User: The target is a SPIN-DOC-like zinc-finger domain-containing protein from Intoshia linei, possibly just one domain: MGKRTFFNDEWTKKYGVVSQNDKALCIIDDCMQTLVRDSYVIKRHFQNSHHITKSDEVIGRQVKIYFDQLKSTINLQVEEEKNWKRIIETSLLLSIFSIFYLS

My starting nanobody is: QVQLVESGGGLVQAGGSLRLSCGASGTTSNPYGPGWYRQASGKQRELVASINTLGDTKYADSVKGRFTISRDNAKNTVYLQMNSLKPEDTAVYYCKAYFIVNGLPQAYWGQGTQVTVSS

Here is the predicted structure of the unmutated complex.
Amino acid sequence: MGKRTFFNDEWTKKYGVVSQNDKALCIIDDCMQTLVRDSYVIKRHFQNSHHITKSDEVIGRQVKIYFDQLKSTINLQVEEEKNWKRIIETSLLLSIFSIFYLS
Amino acid sequence: QVQLVESGGGLVQAGGSLRLSCGASGTTSNPYGPGWYRQASGKQRELVASINTLGDTKYADSVKGRFTISRDNAKNTVYLQMNSLKPEDTAVYYCKAYFIVNGLPQAYWGQGTQVTVSS
Repeated sequence: MGKRTFFNDEWTKKYGVVSQNDKALCIIDDCMQTLVRDSYVIKRHFQNSHHITKSDEVIGRQVKIYFDQLKSTINLQVEEEKNWKRIIETSLLLSIFSIFYLS
Repeated sequence: QVQLVESGGGLVQAGGSLRLSCGASGTTSNPYGPGWYRQASGKQRELVASINTLGDTKYADSVKGRFTISRDNAKNTVYLQMNSLKPEDTAVYYCKAYFIVNGLPQAYWGQGTQVTVSS
């Protein structure tokens, strides 16, 4: 039975995890451990690994840095794909015109 | 392709210093959780030092006060300044970091650099 659990956005604010595919990724102190999307598992990981003393401000700063970098990486990929698509389309059009021209 | 390349290793006398560098190529993004690990002959690889995106550092007890990790995000490079070296510091030193590739953070390791401390 395949299950898709919703990611609870509150987990990001409280425990410093982000959505990754069908899992939650802990990014606090660059932990990078993947966790199942379950409140108990995520809370327990935070308590065991990152100390209760992590403030909401520190969590928020690390989350912001992660999302800023993620946006930058995605934007670069989109621009590269747009550029390659444009090059391919132009080359294909020129090839079509060449075939027509020869016939 | 993201690649991590270590440099700065070599042979040094006890009490000496070395500075290791770990440069990233194939990416413009900065690394997440870059750290230095070492593996002495016949032993498991151990964390030596790490630095997070906020600049907070962690050190193995055996190197505290002698080693300093730092990062230069403009050069996409991570450093390990190693002072007061001891023969026990002899090992292959590896850098590790995460980079976001295709929207996913992925771990990368360098090939390692040998550090040998003679008495």

Where does it sit?

Model: Numbering each chain sequentially, the site spans the target's helical residues from Q62 to E80, strand residues Q20, L25 and M32, and a loop carrying D29 and D30. All structures and outcomes here are computed, not measured.

User: Binder Y98 touches target M32, and binder I100 touches target Y66, Q69, L70 and T73. Before I order Y98F+I100Y, does it hurt binding?

Model: Yes, predicted binding suffers. The variant has no reliable pose, and neither mutation can be blamed individually.

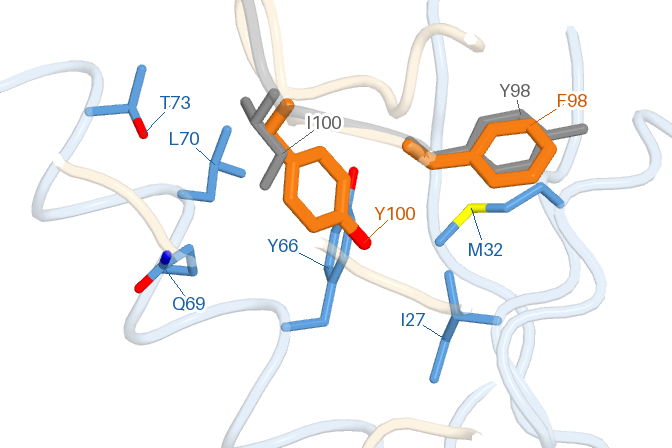
Y98F+I100Y laid onto the earlier pose near target M32, Y66 and L70, with old side chains gray, new ones orange and target residues blue. Each close-up shows one of several predicted models, with close polar atoms joined by dashes; the text follows the consensus of the predictions, so the two can differ.

User: Binder P105 rests on target L25 and M32. Is P105E a weaker or stronger partner?

Model: Weaker, the prediction suggests. Its placement is uncertain, but a charge may suit those nonpolar neighbors poorly.

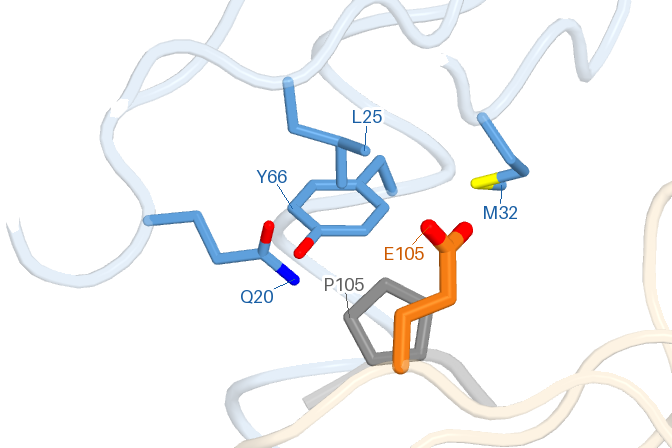
P105E laid onto the earlier pose near target Q20, L25, M32 and Y66.

User: If we introduce I100V, shortening the contact with target Y66, Q69, L70 and T73, should we expect improvement?

Model: No, expect a decline. No dependable pose emerges, though valine may be too short to cover that helical surface.

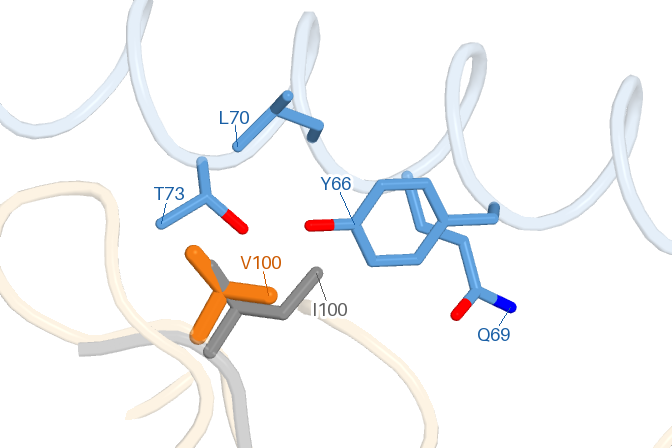
I100V beside target Y66, Q69, L70 and T73.

User: Binder N52, in CDR2, hydrogen-bonds to target D29. Is N52G predicted to bind more strongly?

Model: No, it is predicted to bind more weakly. The pose is unresolved, but glycine presumably leaves nothing to rest against D29.

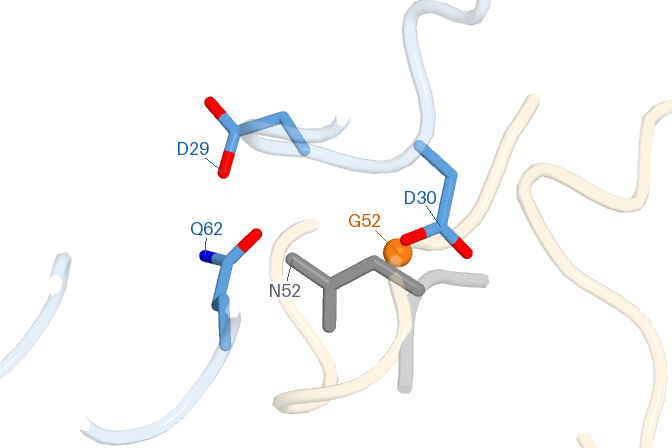
N52G near target D29, D30 and Q62.

User: Binder Y32, in CDR1, lies against target D30, M32, Y66 and Q69. Is Y32R worth it?

Model: Not for binding; little change is expected. Arginine could pair with D30, but no trustworthy pose supports that.

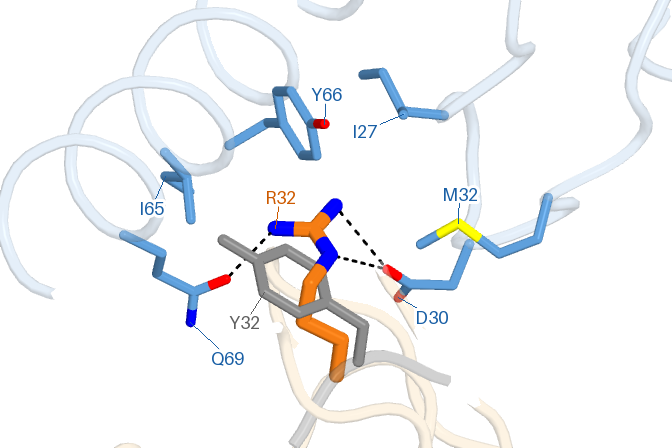
Y32R among target D30, M32, Y66 and Q69.

User: Binder T53 touches target I65 and bonds to D30 through its backbone, while binder P105 touches target L25 and M32. What is expected of T53Y+P105Q?

Model: Probably unchanged binding. Y53 keeps threonine's contacts. Q105 keeps proline's, reaches target Y66 and adds a backbone hydrogen bond to target Q20. However, binder N52 and N102 lose hydrogen bonds to target D29 and Q77, so gains and losses may cancel.

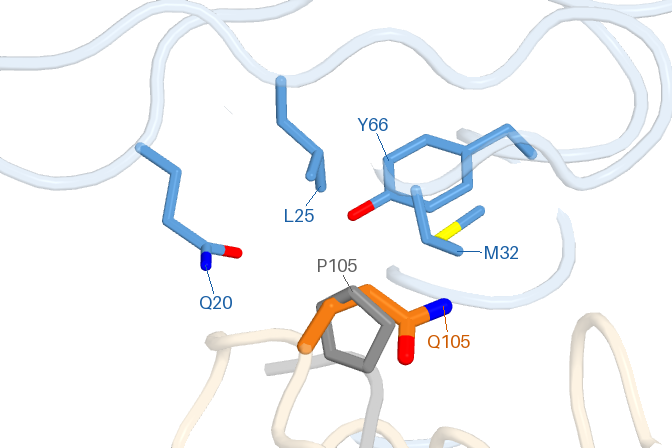
P105Q beside target Q20, L25, M32 and Y66.

User: Back to binder Y32, against target D30, M32, Y66 and Q69. Does Y32F hurt binding?

Model: No, it is predicted to help, and it becomes the current lead. The ring keeps the same neighbors, while binder N102 loses its bond to target Q77. The contacts don't explain the gain, though the hydroxyl appears dispensable.

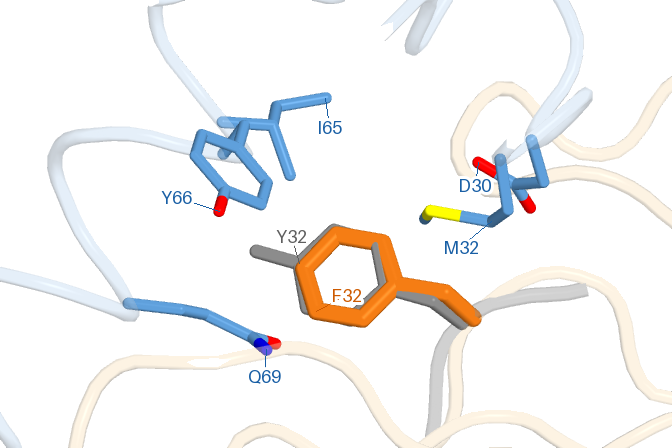
Y32F among target D30, M32, Y66 and Q69.

User: Binder F32 now holds those contacts, and N52 bonds to target D29. Is F32G+N52Y weaker or stronger?

Model: Much weaker, by prediction, with no settled pose. Removing the ring could leave a gap, and tyrosine could crowd the target's loop, but the effects can't be separated.

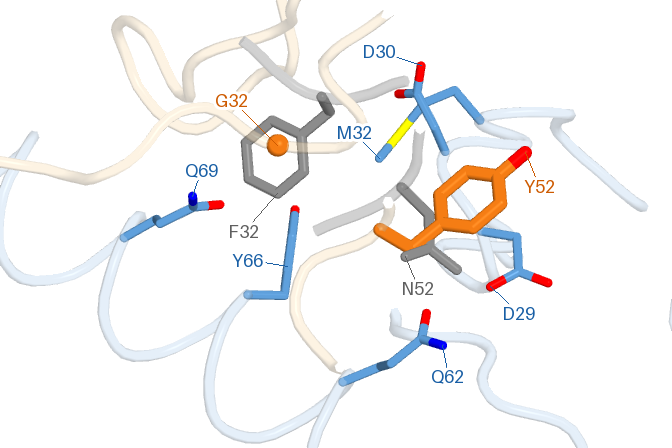
F32G+N52Y near target D29, D30, M32 and Y66.

User: If N52K replaces the asparagine bonded to target D29, should we expect improvement?

Model: No, expect no meaningful change. Lysine touches D29 without a hydrogen bond or salt bridge. Binder T53 gains a bond to target D30, while binder F32 and L54 lose touch with target D30 and R61, respectively, perhaps an even trade.

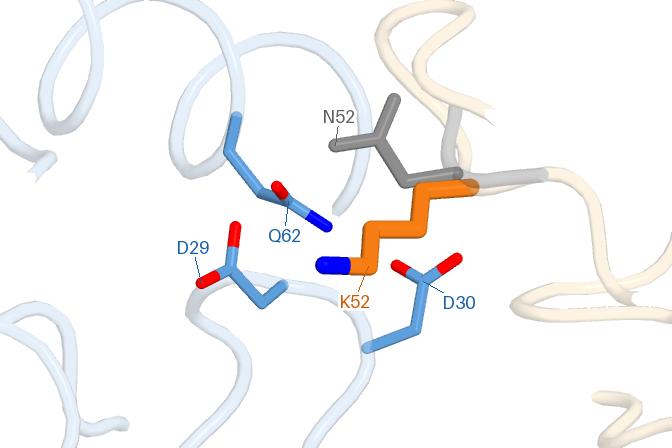
N52K near target D29, D30 and Q62.

User: Binder F32 contacts target D30, M32, Y66 and Q69, and binder G33's backbone bonds to D30. Is F32Y+G33A predicted to bind more strongly?

Model: No, more weakly in the prediction, and its position is unclear. Restoring tyrosine undoes an earlier gain, so alanine isn't necessarily responsible.

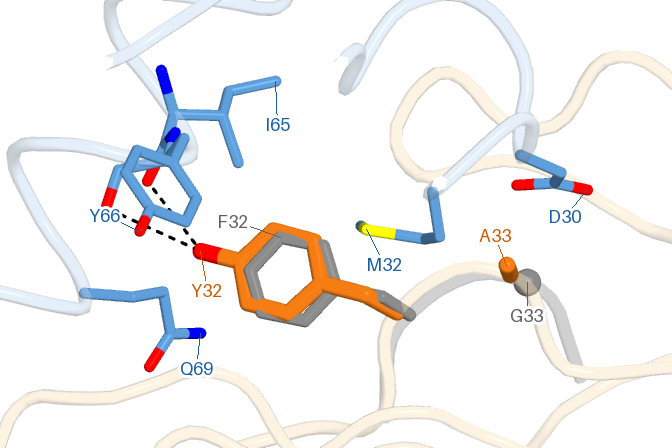
F32Y+G33A near target D30, M32, Y66 and Q69.

User: Binder G33 and N52 bond to target D30 and D29, respectively. Is G33K+N52G worth it?

Model: Probably not; binding is predicted to fall, with no convincing pose. N52G is unfavorable alone, so lysine's role stays open.

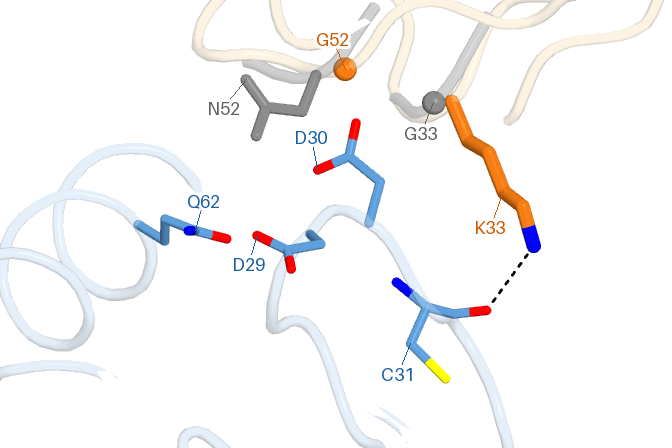
G33K+N52G beside target D29, D30 and C31.

User: What is the expected outcome of P105V, replacing the CDR3 proline on target L25 and M32?

Model: Probably improved binding, making this the current lead. Valine keeps both contacts, adds target Y66 and forms a backbone hydrogen bond to target Q20. Unlike proline, it has a backbone NH to donate. Q105 makes that bond too, so valine's compact, nonpolar side chain may also matter.

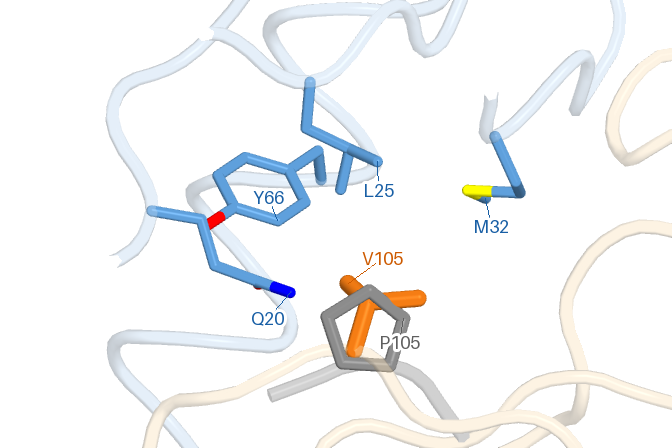
P105V beside target Q20, L25, M32 and Y66.

User: Binder Y98, in CDR3, leans on target M32. Before I order Y98Q, does it hurt binding?

Model: Yes, modelled binding suffers. Glutamine still touches M32 and adds a hydrogen bond to target D30's backbone. That apparently can't replace a broad ring against methionine.

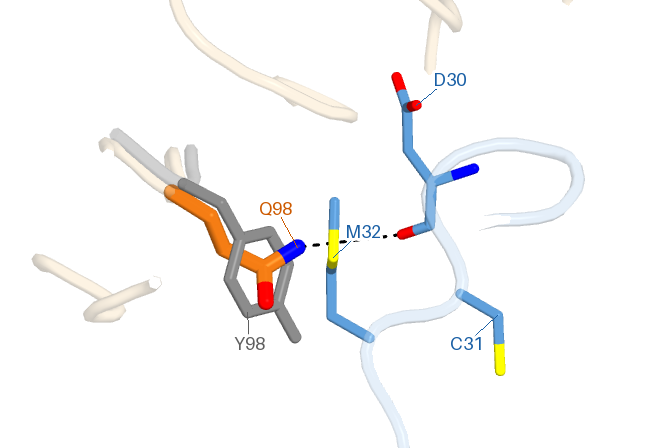
Y98Q near target D30, C31 and M32.

User: Binder T28, in CDR1, only grazes target L76, and binder L54, in CDR2, touches target R61 and Q62. Is T28F+L54H weaker or stronger?

Model: Stronger, the modelling suggests, so it becomes the current lead. F28 lies along target T73, L76, Q77 and E80, while H54 hydrogen-bonds to target Q62 and touches I65. Nearby, binder N52 and T53 shift toward target D30, giving up the D29 bond and I65 contact, and binder I100 leaves target Y66. Wider helix coverage plausibly helps, but neither mutation earns sole credit.

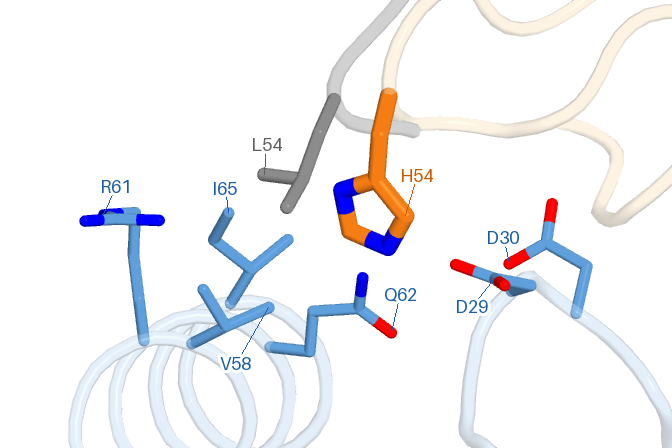
L54H near target R61, Q62 and I65.

User: Binder F28 covers that stretch from target T73 to E80, and binder V105 touches target L25, M32 and Y66. Should we expect F28N+V105Y to improve things?

Model: No, expect a large decline. N28 bonds to target E80 but loses the ring's packing. Y105 keeps the backbone bond to target Q20 and adds one to Q69, yet loses L25. The new hydrogen bonds seem poor compensation for lost packing, though either mutation could dominate.

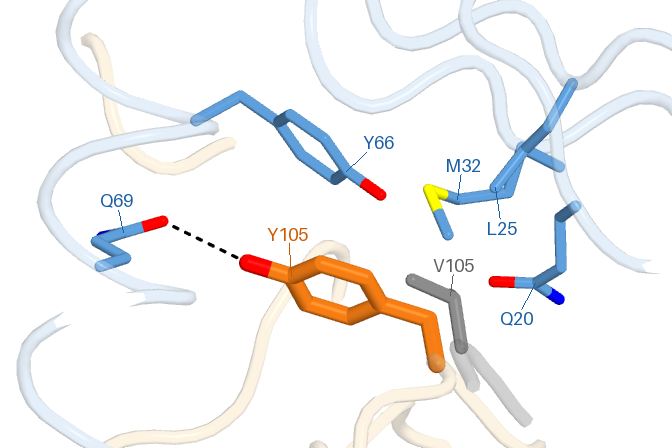
V105Y near target Q20, L25, M32, Y66 and Q69.

User: Binder A107, in CDR3, has no lasting target contact. Is A107E predicted to bind more strongly?

Model: No, predicted binding is comparable, so it isn't kept. Glutamate makes no steady contact either, which probably explains this, although binder N30 gains a hydrogen bond to target Q69.

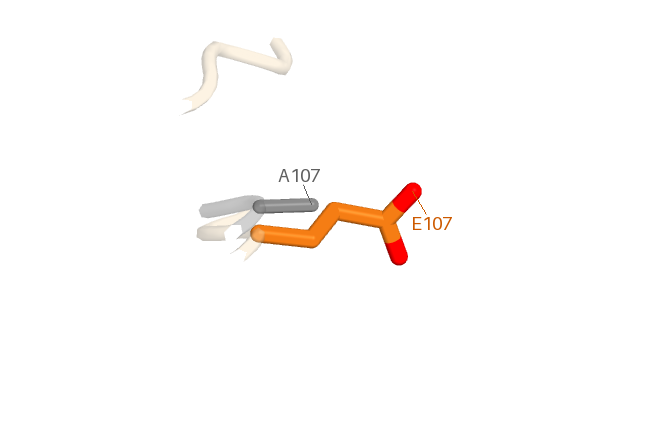
A107E, with no target residue close enough to draw.

User: Which design comes out best?

Model: The one carrying T28F+Y32F+L54H+P105V, predicted to bind far better than the start, with a confidently modelled interface: QVQLVESGGGLVQAGGSLRLSCGASGTFSNPFGPGWYRQASGKQRELVASINTHGDTKYADSVKGRFTISRDNAKNTVYLQMNSLKPEDTAVYYCKAYFIVNGLVQAYWGQGTQVTVSS

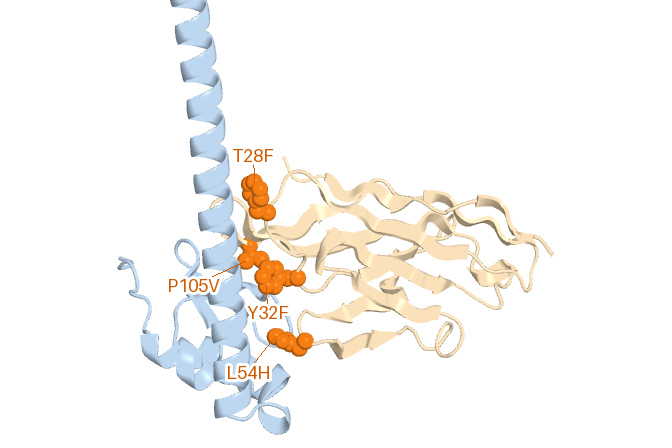
The final complex, with the target pale blue, the binder pale orange and changed side chains as orange spheres.

User: What does this target want from a binder?

Model: The predictions favor nonpolar packing around target M32 and along the helical surface. On the binder, that means phenylalanine at 32, tyrosine at 98, isoleucine at 100, and valine at 105, whose backbone bonds to target Q20. They also favor F28 and H54 as a pair, at opposite ends of the helical stretch. Binder G33, N52 and T53 hold the target's acidic loop, with hydrogen bonds from G33 and T53 to D30.

The predictions argue against shrinking binder positions 52 or 100, placing glutamate at 105, or trading packed rings for polar side chains just to gain a hydrogen bond. Adding a positive charge near the acidic loop brings no predicted benefit in these variants.